How does a protein grip a surface that offers no acidic side chain, no lysine and no arginine? That was the problem at this site on the IPT/TIG domain of BACOVA_02650, from Bacteroides ovatus. Its strands and loops presented mostly valines, prolines and small polar residues, and the binder was a nanobody. A structure prediction model supplied every structure and binding outcome here, and none was measured.

The target sequence: PVVTAVSSTMPVVGSTVTITGQNFIEVSRVNINGEFDIPVGDITTSNTFDEISFVLPQAPTQSGHISVTAIGG

The starting nanobody: QVQLVESGGGLVQAGASLRLSCAASGSYDTSYPYTIGWYRQAPGKQRELVAAISSKGDGTNYADSVKGRFTISRDRAKNMVYLQMNSLKPEDTAVYYCNFLQLLRVPFDSSWGQGTQVTVSS

Folding the sequences together gives this model.
Amino acid sequence: PVVTAVSSTMPVVGSTVTITGQNFIEVSRVNINGEFDIPVGDITTSNTFDEISFVLPQAPTQSGHISVTAIGG
Amino acid sequence: QVQLVESGGGLVQAGASLRLSCAASGSYDTSYPYTIGWYRQAPGKQRELVAAISSKGDGTNYADSVKGRFTISRDRAKNMVYLQMNSLKPEDTAVYYCNFLQLLRVPFDSSWGQGTQVTVSS
Repeated sequence: PVVTAVSSTMPVVGSTVTITGQNFIEVSRVNINGEFDIPVGDITTSNTFDEISFVLPQAPTQSGHISVTAIGG
Repeated sequence: QVQLVESGGGLVQAGASLRLSCAASGSYDTSYPYTIGWYRQAPGKQRELVAAISSKGDGTNYADSVKGRFTISRDRAKNMVYLQMNSLKPEDTAVYYCNFLQLLRVPFDSSWGQGTQVTVSS
């Protein structure tokens, strides 16, 4: 999958983060900077497979990147 | 990079008040919104959100355990964020950290201060 944007109304622990992209088919992992994963059961995927949403469970300890892994690539 | 310095912690008795300050300095990408948040960590526990305020000052978030007792506020002219802590309880004892989070940026920015100790005795 390809990540093209990240959005949130208020990016804090407990808020909803939306990731926009392509090919979010059978998403198996959302990882924050190698620090923690979003539990798979807490991830919602759009019917068009171009958005995923989750609640941010922890504040990242360092600056970095968000990674999305999916079976459909 | 953003640097954060917390101050205002100390030892107080239950029922007292304290005001924590978070001074922000340095540079960041002004084209992205950000959040300044106060988190706390008691010994043997994970760091938890206490209160947060958006970059525009139009949104706040509070942990249930502090609602009605703590107030987060911002002085944009001084680049300061404050946490007014009233009716302090022993369970509020923790190291309090200030966090700058710019999650929408690629790469995202998450910067932390060194923390300030708050101890509430019974």

Numbering ran sequentially along each chain, without an antibody scheme. At the start, the binder's CDR3 lay across target Val6, Pro11 and the stretch from Pro60 to Ile66, while its CDR1, CDR2 and framework met target Val12 and Val13. Each mutant was built on, and compared with, the best design so far, the incumbent.

The first mutant changed threonine 60 to glycine, leucine 101 to lysine and leucine 104 to phenylalanine, and computed binding fell sharply. No reliable complex emerged. In CDR3, Leu101 had rested on target Pro11 and Pro60, and Leu104 on target Val6 and Ser7; Thr60 in CDR2 only grazed target Met10. Putting a charge against the prolines was a plausible cause, though not isolated here.

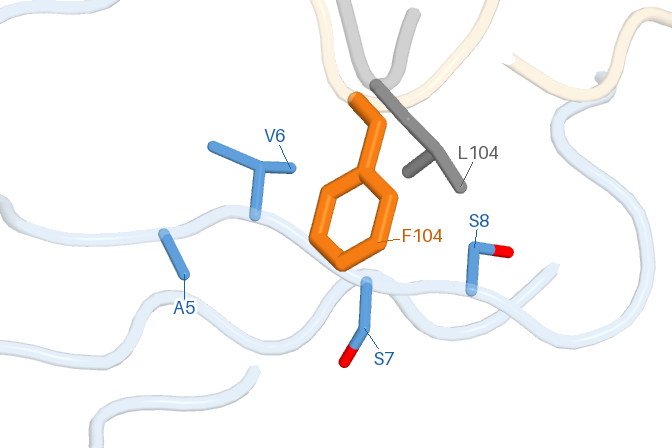
Leucine 104 to phenylalanine, laid onto the earlier pose near target Ala5 to Ser8, with the old side chain gray, the new one orange and the target blue. In every panel, a dashed line is a polar contact in that particular model; the text follows the consensus of the predictions, so the two can differ.

Proline 107 to glycine, with serine 110 to valine, outperformed the start in silico and became the incumbent. Gly107 largely gave up the proline's packing on target Gly64 and His65. Val110 lost the serine's hydrogen bond to the target's Pro60 backbone, but packed on both Pro60 and Gln62 and kept its backbone bond to Ser63. Either the added nonpolar surface or a freer loop could have contributed.

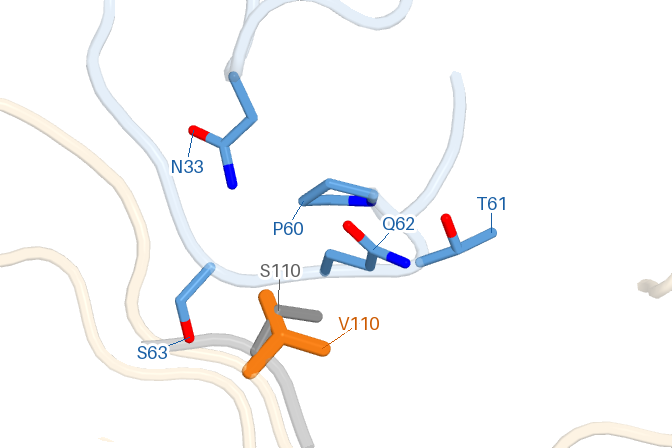
Serine 110 to valine, beside target Pro60 to Ser63.

Next came proline 33 to threonine, leucine 103 to phenylalanine and glycine 107 to arginine. Computed binding went up, and all were carried forward. Phe103 kept the leucine's contacts with target Val6, Ser7 and Ser8 and also reached Pro11 and Val17, a nonpolar patch suited to a broad ring. Arg107 lay against target His65, while position 33 in CDR1 stayed peripheral. The credit could not be divided.

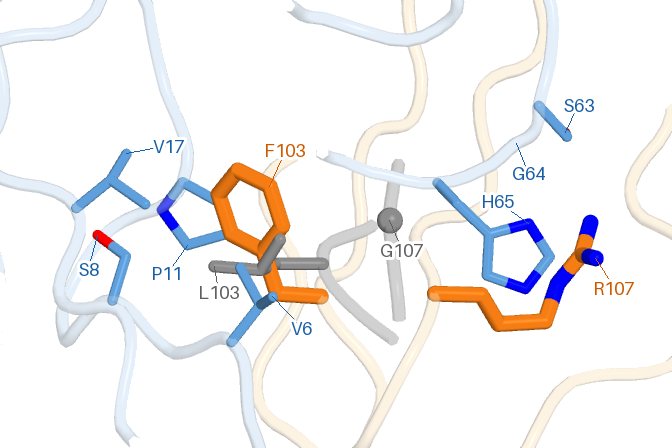
Leucine 103 to phenylalanine and glycine 107 to arginine, with target Val6, Pro11, Val17 and His65.

Valine 110 to glycine was expected to hurt badly. The valine's packing on target Pro60 and Gln62 dwindled to a light touch, and the backbone bond to Ser63 disappeared. The side chain had probably both covered this target loop and steadied the binder's backbone.

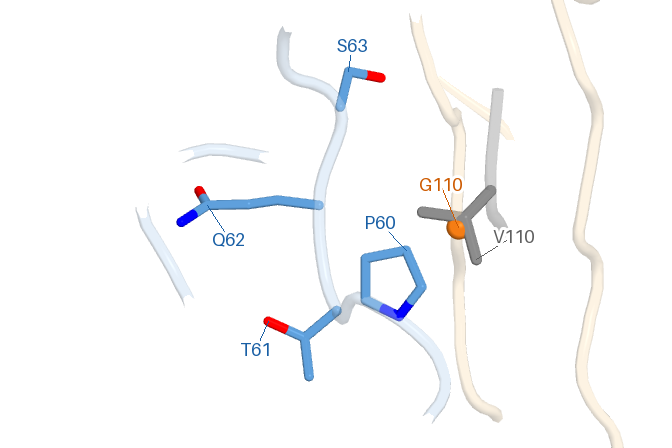
Valine 110 to glycine, opposite target Pro60 to Ser63.

A mutant combining tyrosine 34 to leucine, phenylalanine 103 to lysine and aspartate 109 to phenylalanine underperformed severely in silico. The model could not place it with confidence. Binder Tyr34 and Asp109 had hardly met the target, so suspicion fell on trading the well-packed Phe103 for a charge.

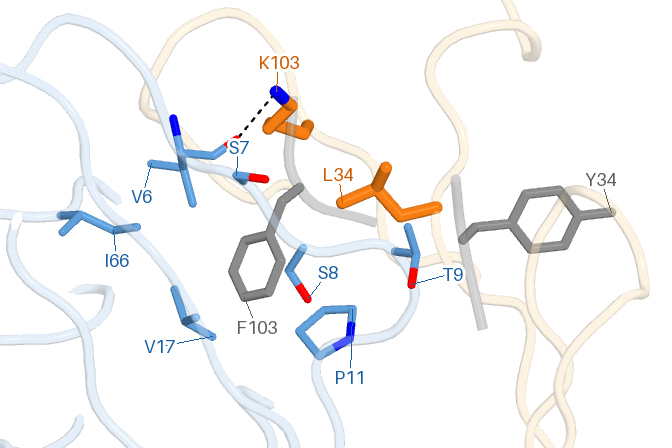
Phenylalanine 103 to lysine and tyrosine 34 to leucine, near target Val6, Pro11 and Val17.

With glycine 59 to alanine, arginine 105 to isoleucine and phenylalanine 108 to glutamate, computed binding dropped steeply, leaving no trustworthy pose. Binder Gly59 had only brushed target Met10, and Arg105 had touched target Ala5 and paired with the backbone of Val6. Phe108, however, had nestled among target Ile32, Pro60, Ile66 and their neighbors, where a carboxylate would presumably shed water for little return.

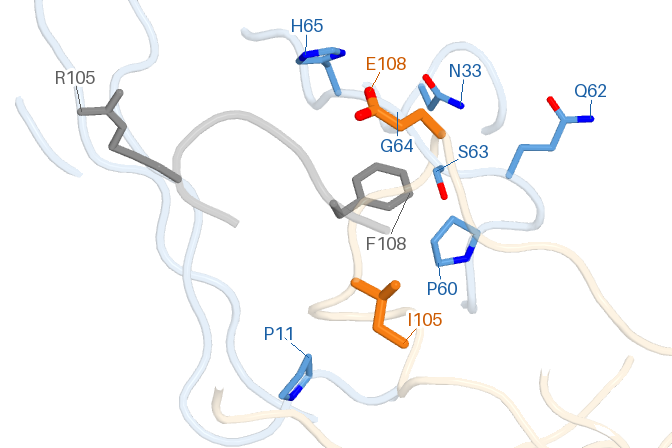
Phenylalanine 108 to glutamate and arginine 105 to isoleucine, laid onto the earlier pose near target Asn33, Pro60 and Gly64.

Threonine 35 to arginine was, by itself, expected to do great harm, and gave no dependable complex. This CDR1 threonine had hydrogen-bonded to the backbone of target Pro11 and packed on Pro11 and Val12. A long, charged side chain probably could not fit where that short hydroxyl had served.

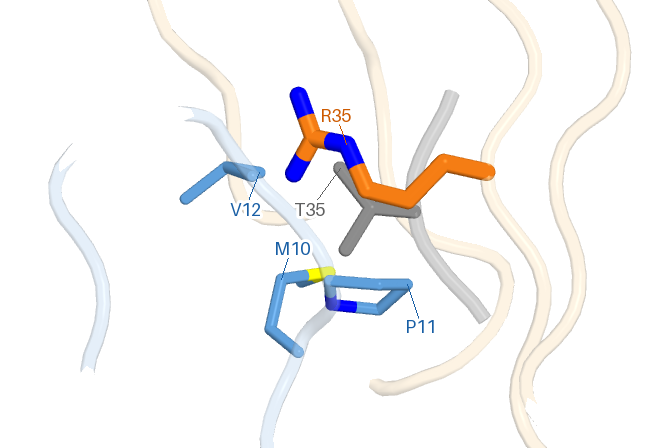
Threonine 35 to arginine, beside target Met10, Pro11 and Val12.

Leucine 101 to lysine, now alone, sent computed binding far down. The leucine had sat on target Pro11, and the lysine left no credible pose. This swap was therefore enough to account for the first mutant's result, likely because the charge had no partner in such nonpolar surroundings.

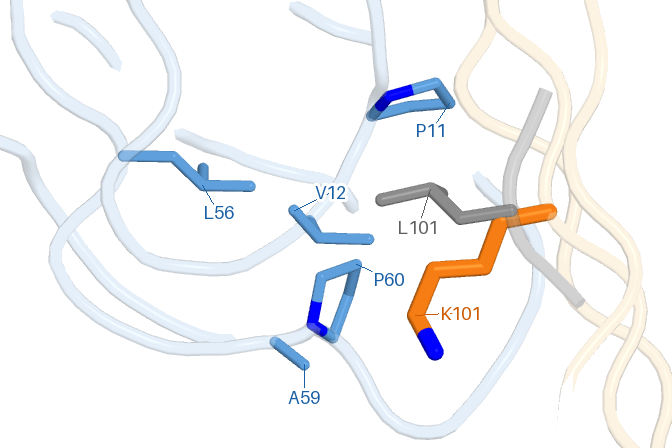
Leucine 101 to lysine, among target Pro11, Leu56 and Pro60.

Arginine 105 to tryptophan, with valine 110 to isoleucine, left computed binding about level, and the incumbent stayed. Trp105 lost the contact with target Ala5 but kept the backbone pairing with Val6, which needs no particular side chain. Ile110 reproduced the valine's contacts.

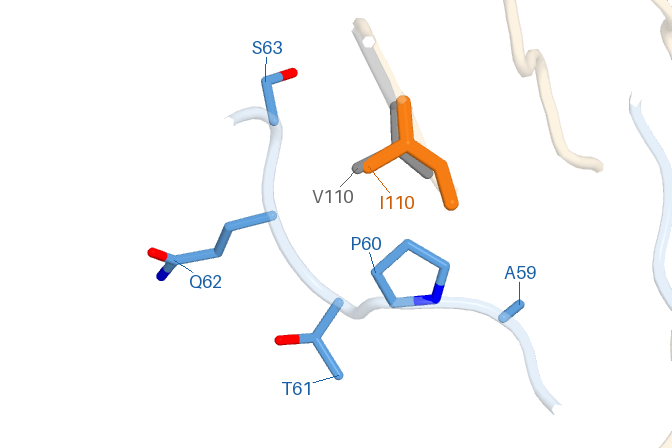
Valine 110 to isoleucine, against target Ala59 to Ser63.

Threonine 60 to serine and leucine 101 to asparagine together made little difference in silico, and were not kept. Binder position 60 still only skimmed target Met10. Asn101 packed on target Pro11 and added a hydrogen bond to its backbone, which suggested that a neutral polar group was tolerable here if it found a partner.

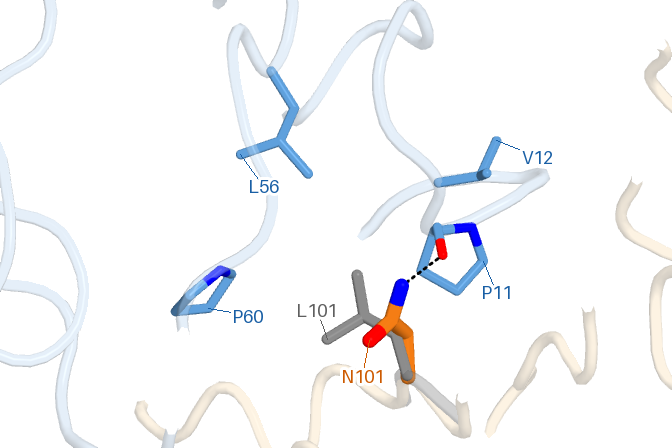
Leucine 101 to asparagine, near target Pro11, Val12, Leu56 and Pro60.

Phenylalanine 103 to serine underperformed the incumbent in silico. The serine held on to target Val6 but lost Ser7, Ser8, Pro11 and Val17. As a lone swap, it showed that the ring mattered to the prediction, presumably by covering that patch.

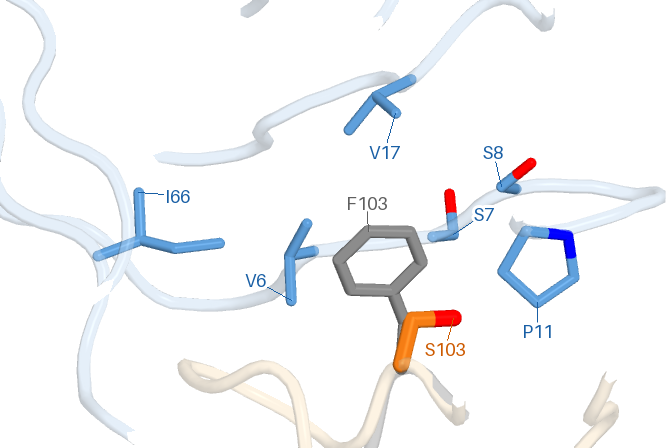
Phenylalanine 103 to serine, facing target Val6, Pro11 and Val17.

When valine 106 went to histidine, computed binding plunged. The valine had only grazed target Thr4 and His65, whereas the histidine made hydrogen bonds with the backbones of Val3 and Ile66. Some packing was lost elsewhere, but the asparagine mutant had tolerated similar losses, so the contacts did not explain the fall.

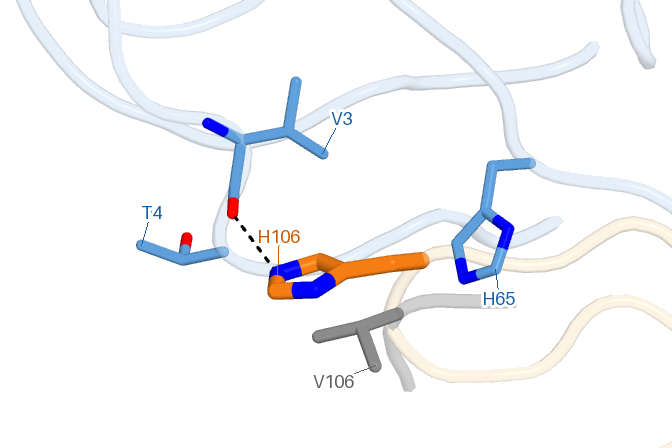
Valine 106 to histidine, near target Val3, Thr4 and His65.

Returning valine 110 to serine was expected to hurt. The hydrogen bond to the target's Pro60 backbone came back, and the packing on Gln62 went. Nonpolar bulk was apparently worth more here than that bond, which supported a role for the valine in the earlier gain.

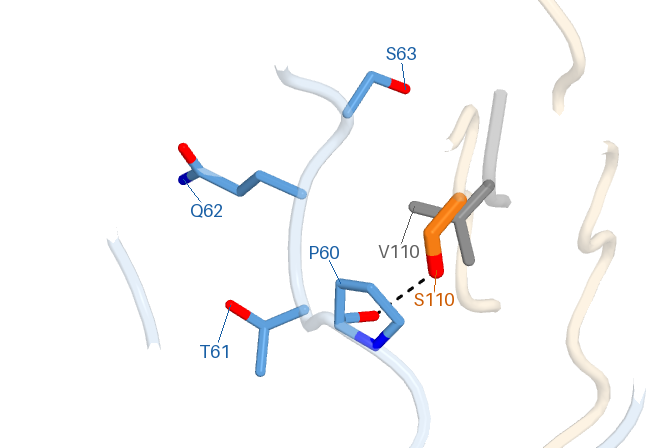
Valine 110 to serine, beside target Pro60 to Ser63.

Serine 54 to alanine, paired with leucine 101 to isoleucine, lowered computed binding. Position 54 in CDR2 still packed on target Met10, and position 101 on target Pro11. The unchanged contacts offered no explanation, and neither swap could be singled out.

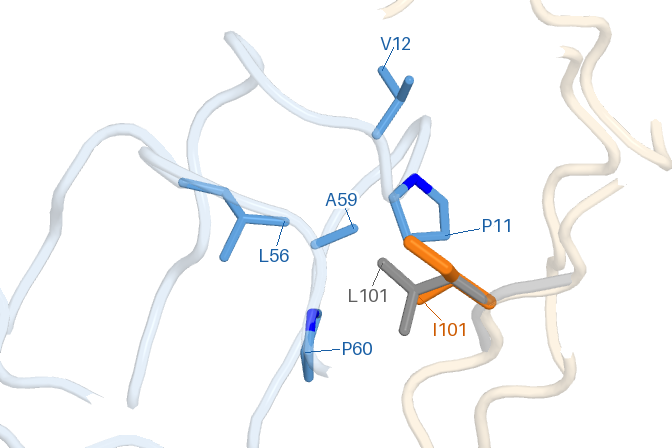
Leucine 101 to isoleucine, near target Pro11, Leu56 and Pro60.

Phenylalanine 108 to methionine roughly tied with the incumbent in silico and did not replace it. Methionine gave up packing on target Asn33, Ser63, Gly64 and His65 but kept Ile32, Pro60 and Ile66, along with the backbone bond to Gly64. Filling the nonpolar core seemed to matter more than aromaticity.

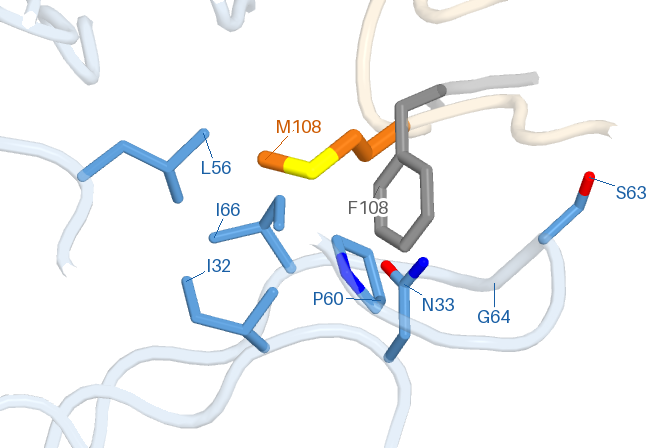
Phenylalanine 108 to methionine, among target Ile32, Pro60, Gly64 and Ile66.

Valine 110 to isoleucine, on its own, had no clear effect on computed binding. Both residues packed on target Pro60 and Gln62 and made the backbone bond to Ser63, so the extra carbon apparently found nothing new. The valine stayed.

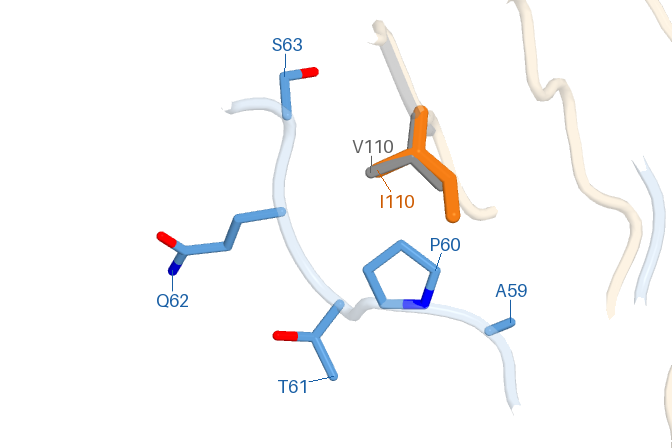
Valine 110 to isoleucine, alongside target Pro60, Gln62 and Ser63.

Alanine 52 to leucine, with leucine 104 to phenylalanine, underperformed by a wide margin in silico. Leu52 in CDR2 still met target Val12, but Phe104 lost even the leucine's slight touch on target Val6. The binder's framework Tyr39 also came off target Val13 and Ala59. Added bulk at 52 may have pushed that face away, although the swaps were not separated.

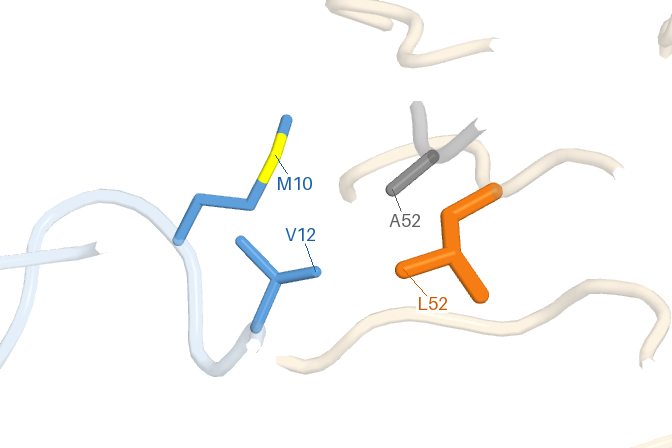
Alanine 52 to leucine, next to target Met10 and Val12.

Leucine 101 to phenylalanine was expected to help, and this mutant became the incumbent. Where the leucine had packed only on target Pro11, the ring also reached Leu56 and Pro60, although binder Thr35 lost its contact with target Val12. The larger, uncharged side chain appeared to fill a hollow that leucine had left partly empty.

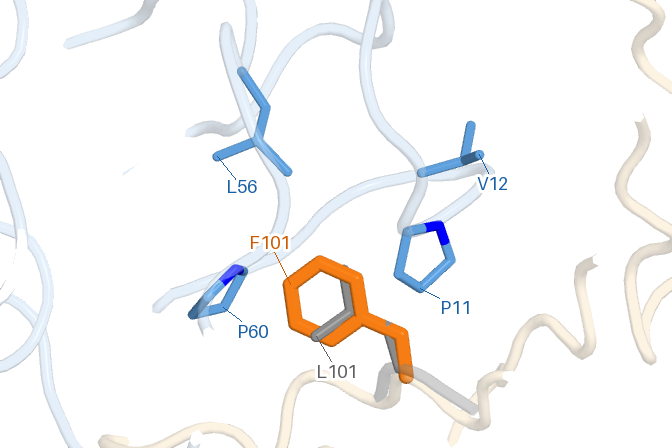
Leucine 101 to phenylalanine, among target Pro11, Val12, Leu56 and Pro60.

Glycine 59 to proline, phenylalanine 103 to leucine and phenylalanine 108 to arginine together drove computed binding far down, with no convincing complex. Binder Gly59 had been marginal, but Phe103 had covered target Pro11 and Val17, and Phe108 had lain among target Ile32, Pro60 and Ile66. Since earlier designs had docked with Leu103, the charge at 108 was a likelier cause, though proline could also have distorted CDR2.

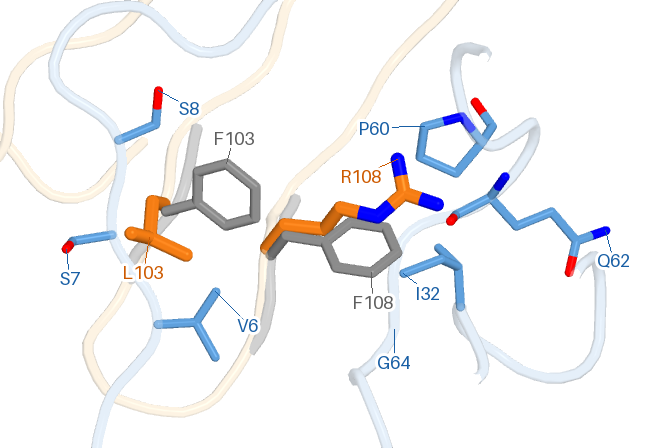
Phenylalanine 108 to arginine and phenylalanine 103 to leucine, laid onto the earlier pose near target Val6, Ile32, Pro60 and Gly64.

The best design overall thus carried proline 33 to threonine, leucine 101 to phenylalanine, leucine 103 to phenylalanine, proline 107 to arginine and serine 110 to valine. It far outperformed the start in silico, with moderate confidence in its predicted interface.

Its sequence: QVQLVESGGGLVQAGASLRLSCAASGSYDTSYTYTIGWYRQAPGKQRELVAAISSKGDGTNYADSVKGRFTISRDRAKNMVYLQMNSLKPEDTAVYYCNFFQFLRVRFDVSWGQGTQVTVSS

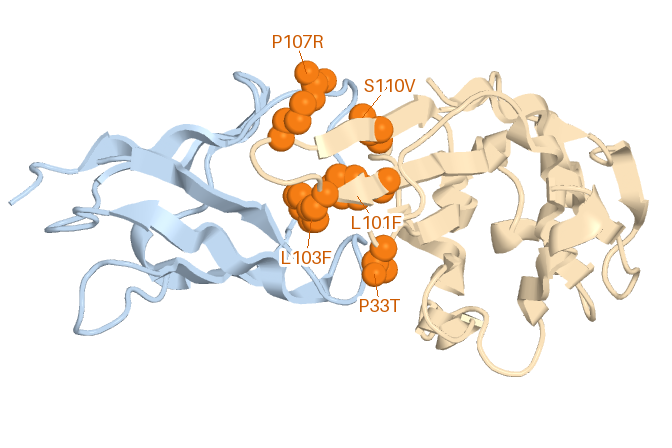
The whole final complex, with the target pale blue, the binder pale orange and the side chains that differ from the start as orange spheres.

What did this target want? The predictions favored a nonpolar CDR3, with phenylalanine at 101 against target Pro11, Leu56 and Pro60, and another at 103 over target Val6, Pro11 and Val17. They favored phenylalanine or methionine at 108, among target Ile32, Pro60 and Ile66, and valine or isoleucine at 110, beside target Gln62. The binder's backbone bonds to target Val6, Ser63 and Gly64 accompanied this packing, as did the bond from binder Thr35 to target Pro11.

The predictions disfavored lysine at 101, arginine at 35, histidine at 106 and smaller side chains at 103 or 110. Charges at 103 or 108, and extra bulk at 52 or 104, also looked risky, though they were only tried alongside other swaps. An added hydrogen bond was no assurance of better computed binding, and covering the target's prolines and aliphatic residues was the more dependable guide.